# A nanobody against a bacterial plasmid stabilization system protein

The target is a bacterial plasmid stabilization system protein: MKTEYISSFIKDLGALKGSHYYEKIKTMVFEDIPKLPDIDKVKNLRKLKNNKPYYRIRIGEYRIGVRLNNNTLVFMRVLHRKDIVKQIRFSKNLHTPGPSF

The starting nanobody, numbered sequentially along its chain: QVQLVESGGALVQPGGSLRLSCAASGFTLNEVAIRWYRQAPGKEREWVAYILIMVDKPSYEDSVKGRFTISRDDARNTVYLQMNSLKPEDTAVYYCAKASWRGSRLIVDSWGQGTQVTVSS

Co-folded model of the target and the binder:
């Protein structure tokens, strides 16, 4: 499966350096998920109800927001679940249409 | 002002090793991708390797995987390309480039001057 990563995702992931989840998330998004044949093989995946084509992946205390375009999975954000409320306010200032996750 | 300066190119025999340096100034490495390209005589410039600096994720073109290793020194604002088991086919001018995000794509916006690598017996 093809994967792409926007700058906000890379910044979010970089901010997790030093945490136990950093290496798990890094391996999952750069190695494990790209090897899967399609999106329905992704564990802990949930479609976001308010819009196609957005999904959420859960890993521990973190949530990864992704967008599916054809067979390309675009990694948008990775946030601690505590920070989702703050990011709802912050995401209103992003020019990317999509759900808060 | 943004500058990229490659160094370390030389003449070596097949099976030899070289380390190229890409010294950056005018920007901090952490917010960009650094890419290595090469251009052989009479051929188009081709991608060799890159690193997503902020997350320390290297990637390599298949023909160099296992032989080339990209690394960095944040204190010197420098990216390295270690080239082992060199072949005549690796003969080229090697360029480093700064790539920045445009949406979900990385777009090269700055080039170094290049450094010549020649692999010949």
């Amino acid at each position: 499966m093809k994967t792409e990563y926007i700058s906000s995702f890379i910044k979010d992931l970089g901010a997790l350096k030093g945490s136990h989840y950093y290496e798990k998330i890094k391996t999952m998004v750069f190695e494990d998920i790209p090897k899967l044949p399609d999106i329905d093989k992704v564990k802990n995946l949930r479609k976001l109800k308010n819009n196609k084509p957005y999904y959420r992946i859960r890993i521990g205390e973190y949530r990864i927001g992704v967008r599916l375009n054809n067979n390309t999975l675009v990694f948008m954000r990775v946030l601690h679940r505590k920070d989702i409320v703050k990011q709802i306010r912050f995401s209103k200032n992003l020019h990317t249409p999509g759900p808060s996750f | 002002q943004v500058q990229l300066v490659e160094s370390g190119g030389a003449l070596v025999q097949p099976g030899g090793s070289l380390r190229l340096s890409c010294a950056a100034s005018g920007f901090t490495l952490n917010e960009v991708a650094i890419r290595w390209y090469r251009q052989a005589p009479g051929k188009e410039r081709e991608w060799v390797a890159y690193i997503l600096i902020m997350v320390d994720k290297p990637s390599y073109e298949d023909s160099v995987k296992g032989r080339f290793t990209i690394s960095r020194d944040d204190a010197r604002n420098t990216v390295y390309l270690q080239m082992n088991s060199l072949k005549p086919e690796d003969t080229a001018v090697y360029y480093c480039a700064k790539a920045s995000w445009r949406g979900s794509r990385l777009i090269v916006d700055s080039w170094g001057q290049g450094t010549q690598v020649t692999v010949s017996s």

All structures and outcomes here are computed predictions, and none has been confirmed by experiment.

## 1. P to K at position 58

The first step mutates binder P58, a CDR2 residue with no lasting contact with the target. According to the model, the mutation probably enhances recognition, and it enters the baseline. The lysine finds no regular partner either, so the contacts do not explain the gain.

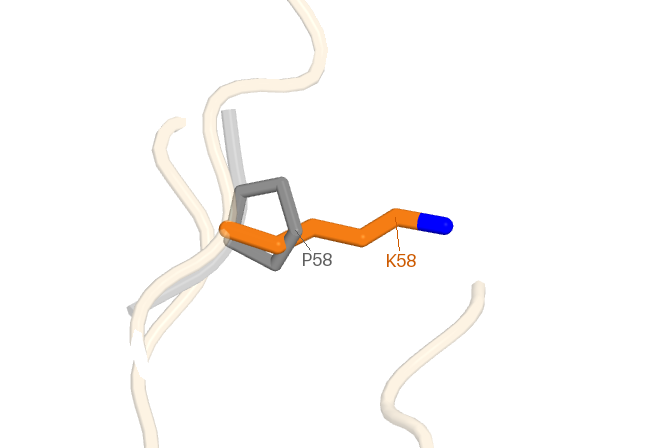
P to K at position 58, with the old side chain gray and the new one orange; target residues, blue in other close-ups, are too distant to appear. In every panel, a dashed line is a polar contact in that particular model; the text counts only contacts that most of the models share.

## 2. V to Y at position 55

Binder V55 in CDR2 rests against target L13 and F30 and forms backbone hydrogen bonds with target Y22 and K26. In the calculations, tyrosine appears to compromise binding severely, and the baseline stands. The variant cannot be placed reliably on the target. A phenol ring is probably too large for the hydrophobic space that valine occupies.

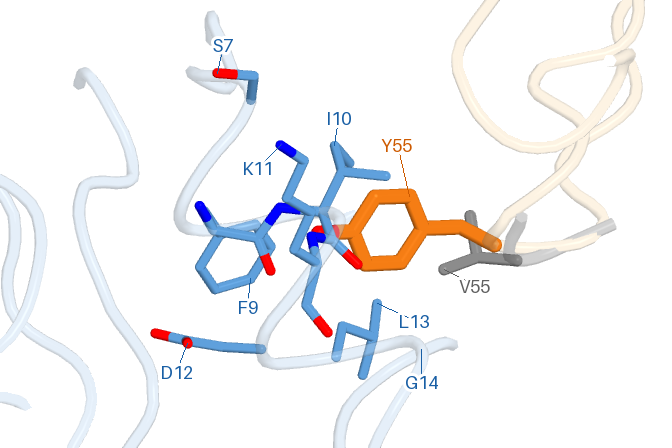
V to Y at position 55, superimposed on the baseline pose near target I10, L13 and G14.

## 3. S to G at position 104 and R to Q at position 105

In the binder's CDR3, S104 lies against target E4 and hydrogen bonds to it, while R105 only grazes the same glutamate. Incorporating both mutations is predicted to reduce affinity sharply, and neither is kept. No dependable binding geometry emerges. Removing a hydroxyl and a positive charge may leave E4 without a partner, although the two effects cannot be separated.

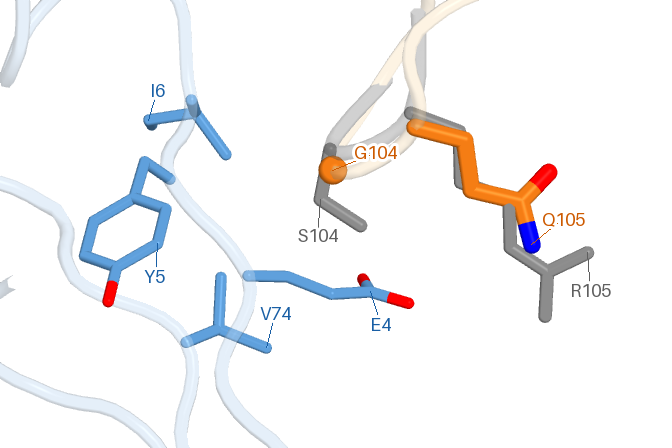
S to G at position 104 and R to Q at position 105, with target E4, Y5, I6 and V74.

## 4. S to L at position 104

This step changes binder S104 alone, replacing its small polar side chain beside target E4 with a larger hydrocarbon. The calculations indicate that leucine disfavors complex formation, so serine stays. Leucine leans on target I6 and makes no hydrogen bond to E4. The new hydrophobic contact apparently does not repay the loss of the polar one.

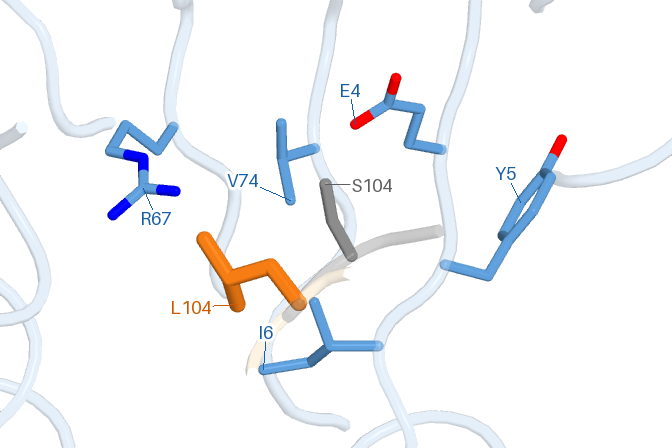
S to L at position 104, among target E4, I6, R67 and V74.

## 5. I to V at position 53 and R to K at position 105

Binder I53 in CDR2 has no persistent contact with the target, and binder R105 only brushes target E4. Compared with the baseline, the double variant is predicted to bind better, and both mutations are carried forward.

The new V53 also lacks a regular contact, but binder K105 forms a salt bridge with target E4, despite approaching the like charge of target K2. The shorter lysine may place its charge better against the carboxylate. That is a plausible source of the gain, though a contribution from valine cannot be excluded.

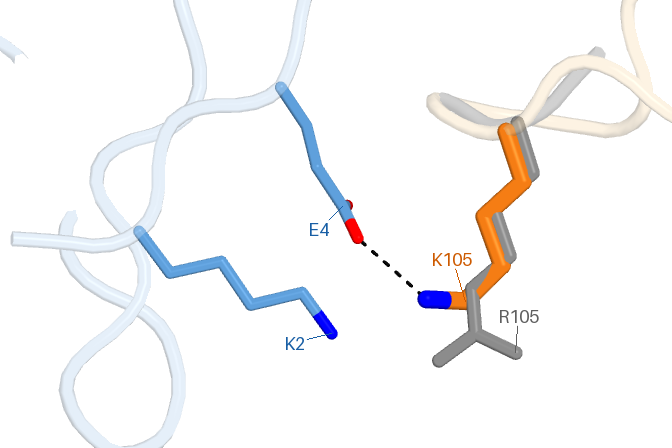
R to K at position 105, with target K2 and E4.

## 6. K to W at position 57 and G to S at position 103

Binder K57 in CDR2 lies against target F30, while binder G103 in CDR3 makes marginal contact with target I6. With these mutations, the modelled hold on the target loosens, and the baseline is retained.

Tryptophan reaches target K26, F30 and E31, and serine remains at the fringe of I6. Elsewhere, binder V55 loses its contact with target I10, binder D56 its backbone hydrogen bond to target K26, and binder K105 its salt bridge. Added bulk at either position may shift both loops, so that broader local contact costs interactions farther away.

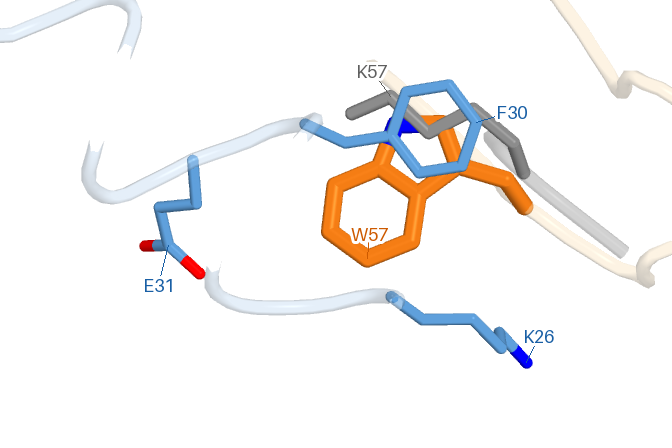
K to W at position 57, with target K26, F30 and E31.

## 7. D to S at position 56

Binder D56 in CDR2 makes a backbone hydrogen bond with target K26. According to the model, serine probably impairs recognition, and aspartate remains. Serine keeps only a glancing contact with K26. The mutation also removes a negative charge beside that lysine, which may account for the loss.

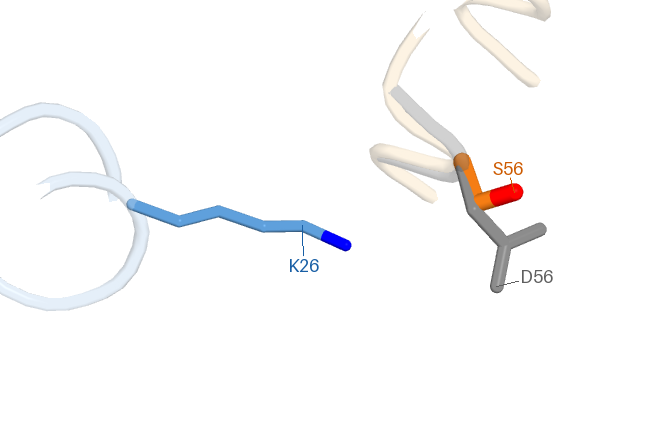
D to S at position 56, beside target K26.

## 8. M to I at position 54

Binder M54 in CDR2 sits against target I10 and K11 and has a backbone hydrogen bond to target K17. In the calculations, isoleucine appears to compromise binding greatly, and it is not adopted. The model finds no convincing arrangement of the complex. Both residues are hydrophobic, so shape is the likely issue: isoleucine branches close to the backbone and lacks the flexible reach of methionine.

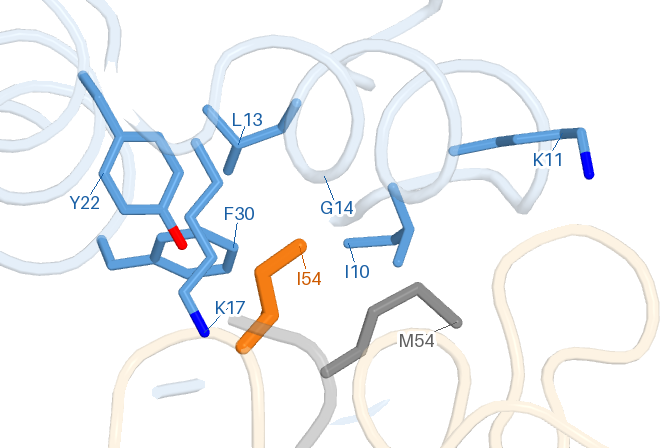
M to I at position 54, near target I10, K11, G14 and K17.

## 9. W to V at position 101 and G to K at position 103

Binder W101 in CDR3 covers target I6, S7 and I10, and binder G103 just reaches I6. Incorporating the pair is expected to reduce affinity steeply, so the baseline is unchanged. The position of the variant on the target is uncertain. Valine probably cannot replace the broad indole surface, but a long, charged lysine in place of glycine could also disturb the loop.

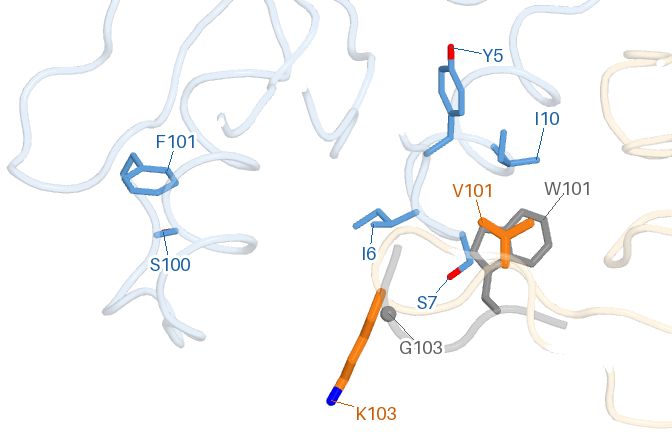
W to V at position 101 and G to K at position 103, near target Y5, I6, S7 and I10.

## 10. L to S at position 52

In the current baseline, binder L52 in CDR2 contacts target I10. The serine variant is predicted to bind far worse and is set aside. It has no well-defined placement on the target. A small polar side chain presumably gives up the hydrophobic contact with I10.

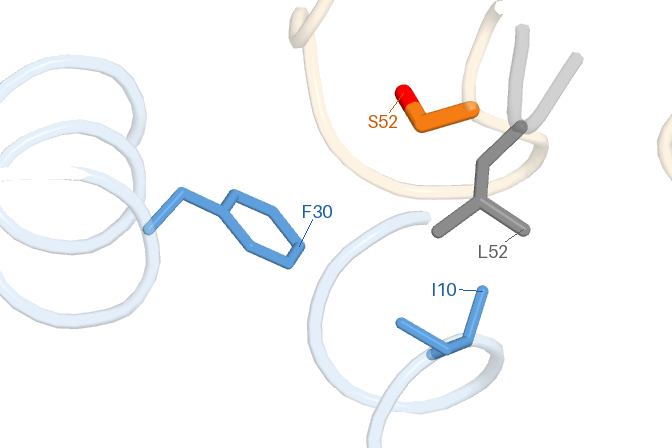
L to S at position 52, overlaid on the baseline pose with target I10 and F30.

## 11. L to G at position 52 and G to A at position 103

This step removes the binder's L52 side chain from target I10 and adds a methyl group to binder G103, at the edge of target I6. With both mutations, the predicted hold loosens drastically, and neither is retained. The model gives no trustworthy complex. The serine result in step 10 suggests that losing leucine could be enough, while the effect of alanine remains unknown.

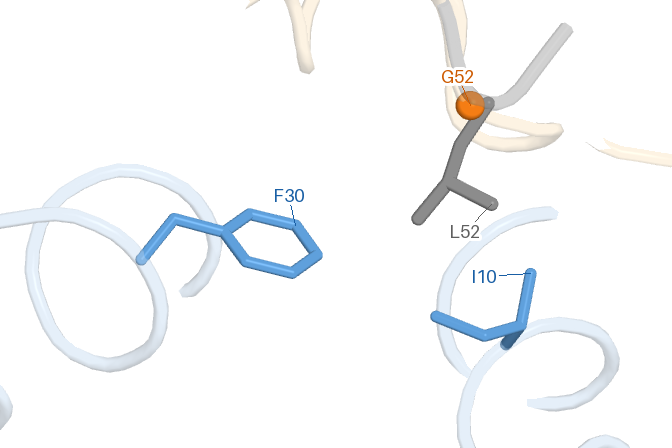
L to G at position 52, overlaid on the baseline pose with target I10 and F30.

## 12. S to D at position 104

Binder S104, hydrogen bonded to target E4, here becomes an acidic residue. According to the model, aspartate probably impairs recognition, and the baseline keeps serine. Aspartate contacts target I6 instead of E4, and the salt bridge from binder K105 to E4 disappears too. A carboxylate cannot donate the hydrogen bond that a hydroxyl can, and it likely repels the glutamate.

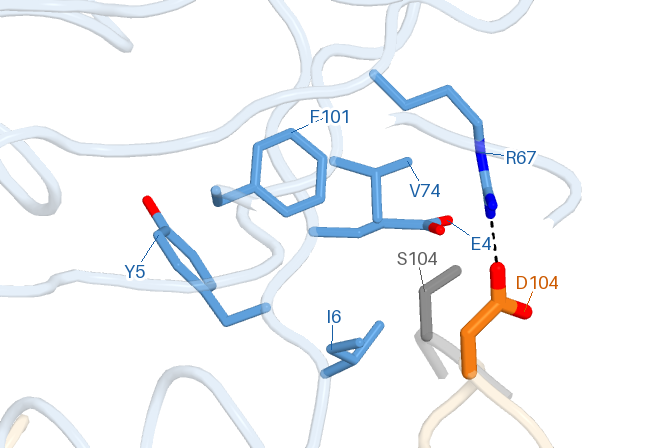
S to D at position 104, among target E4, I6, R67 and V74.

## 13. D to E at position 56

This mutation lengthens binder D56, which has a backbone hydrogen bond to target K26, by one methylene group. In the calculations it appears to be about neutral, and the baseline stays as it is.

Glutamate only skims K26, while binder M54 gains a contact with target G14. Serine and glutamate both lose the hydrogen bond, yet only serine fares worse. This suggests that the negative charge matters, although the extra methionine contact may also compensate.

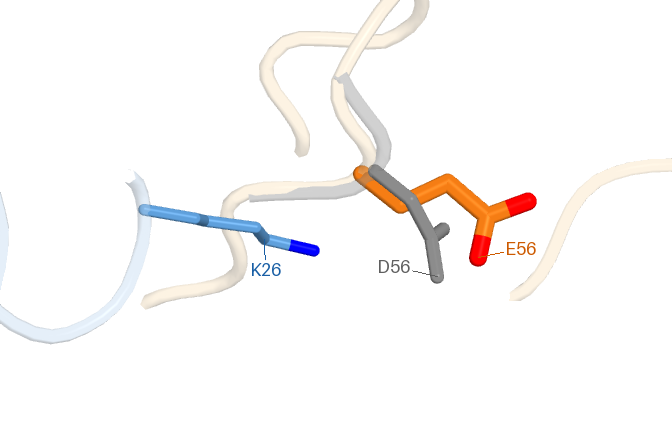
D to E at position 56, beside target K26.

## 14. M to W at position 54

Binder M54 lies along target I10 and K11, with a backbone hydrogen bond to target K17. Incorporating tryptophan is predicted to reduce affinity greatly, and methionine stays. No reliable binding mode is found. As with isoleucine, hydrophobicity alone seems insufficient, and the rigid indole probably cannot fit where a slender chain does.

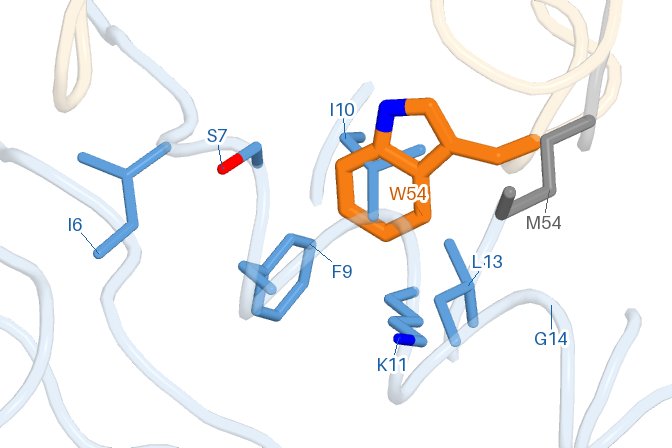
M to W at position 54, superimposed on the baseline pose near target S7, I10, K11 and G14.

## 15. L to F at position 52

The aliphatic side chain of binder L52, which meets target I10, is exchanged for an aromatic ring. The calculations indicate that phenylalanine strongly disfavors complex formation, and it is not carried forward. The variant has no clear docking position. Together with the serine result, this points to a site that needs hydrophobic bulk but has little room for a wide, flat ring.

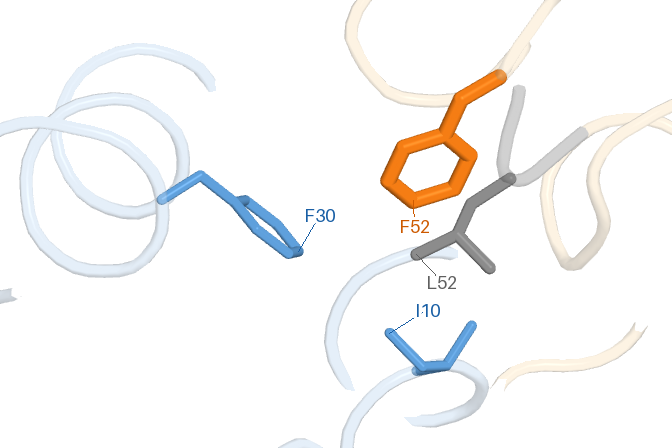
L to F at position 52, with target I10 and F30.

## 16. M to E at position 54 and K to F at position 57

Binder M54 touches target I10 and K11 and has a backbone hydrogen bond to K17, while binder K57 rests on target F30. Against the baseline, the double variant is predicted to bind far worse and is dropped.

Glutamate keeps the I10 contact and the hydrogen bond, trades target K11 for G14, and adds a salt bridge to target K17. Phenylalanine still meets F30, and the binder's framework R72 is no longer near the like charge of K17. These seemingly favorable contacts do not explain the result. Burying a carboxylate against I10 may be costly, but either mutation could be responsible.

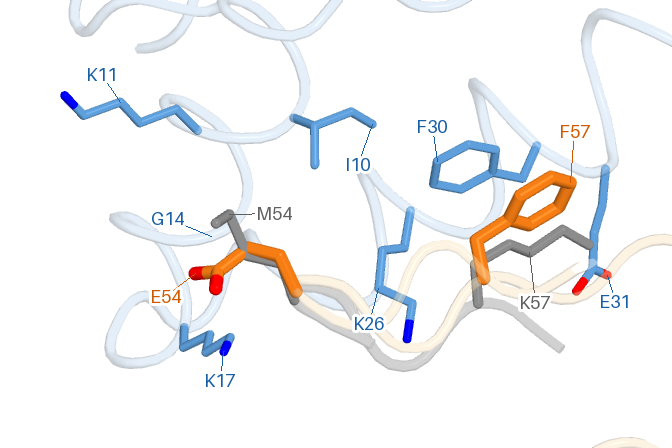
M to E at position 54 and K to F at position 57, near target I10, G14, K17 and F30.

## 17. L to I at position 52

Binder L52, in contact with target I10, is replaced by an isomer that branches one carbon nearer the backbone. With isoleucine, the modelled hold on the target tightens, and the variant becomes the baseline. Its partner is still I10, so the gain may come from a closer fit or a steadier local backbone at the same side-chain volume.

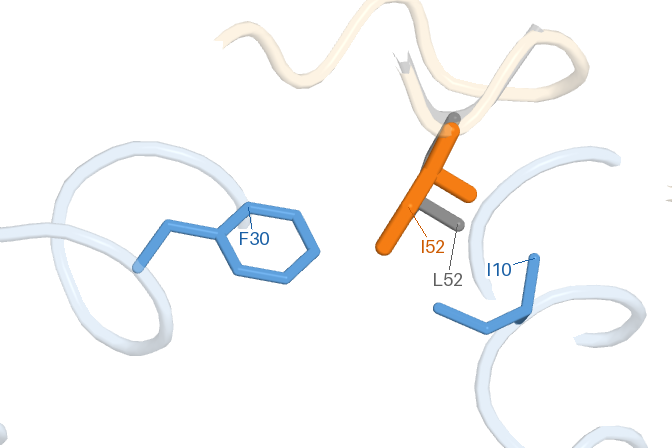
L to I at position 52, with target I10 and F30.

## 18. W to L at position 101

In the new baseline, binder W101 spans target I6, S7 and I10 and hydrogen bonds to the backbone of target Y5. According to the model, leucine probably impairs recognition severely, so tryptophan is kept.

Leucine reaches only I10. Binder V55 and D56 lose their backbone hydrogen bonds to target Y22 and K26, respectively, and binder K105 no longer lies snugly against target E4. The indole, with its broad face and NH donor, seems to help position both loops.

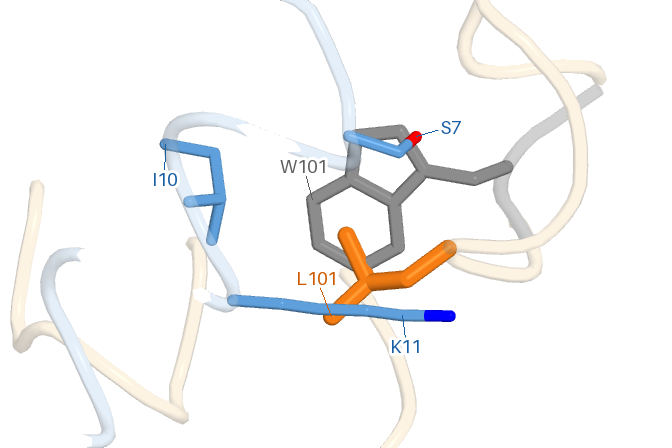
W to L at position 101, with the baseline binder superimposed on the variant's pose near target S7, I10 and K11.

## 19. I to V at position 52

This mutation trims one carbon from binder I52, which touches target I10, while preserving its branching. In the calculations, valine appears to compromise binding, and isoleucine stays. Valine still contacts I10 but probably fills the space less completely.

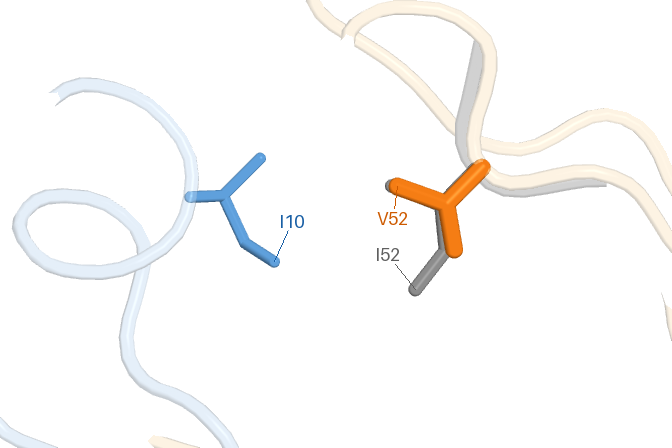
I to V at position 52, beside target I10.

## What the predictions favor

The best design is the baseline from step 17, which is predicted to bind far better than the start, with an interface modelled at high confidence. It carries L to I at position 52, I to V at position 53, P to K at position 58 and R to K at position 105.

Its sequence is: QVQLVESGGALVQPGGSLRLSCAASGFTLNEVAIRWYRQAPGKEREWVAYIIVMVDKKSYEDSVKGRFTISRDDARNTVYLQMNSLKPEDTAVYYCAKASWRGSKLIVDSWGQGTQVTVSS

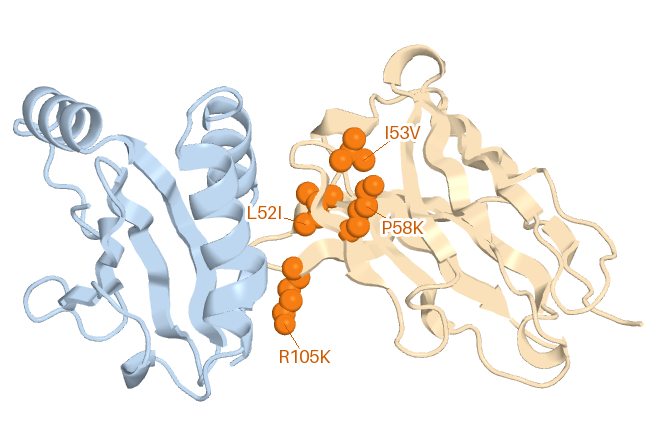
The final complex, with the target pale blue, the binder pale orange and the side chains that differ from the start shown as orange spheres.

The predictions favor closely fitted hydrophobic side chains against the target's helical surface around I10, L13 and F30. In the binder, that means isoleucine at 52, flexible methionine at 54, compact valine at 55 and broad tryptophan at 101, all converging on target I10. Backbone hydrogen bonds to target K17, Y22 and K26 accompany this core.

At the polar margins, the model prefers an acidic binder residue at 56 near target K26, and serine at 104 with lysine at 105 to engage target E4. Binder K58 is favored without an evident contact. Binder K57, against target F30, and binder G103 are reasonable to keep, though neither is tested alone.

The changes to avoid in the binder, according to these predictions, are aromatic rings at 52, 54 or 55, branching at 54, smaller side chains at 52 or 101, loss of the charge at 56, and a hydrophobic or acidic replacement for the serine at 104.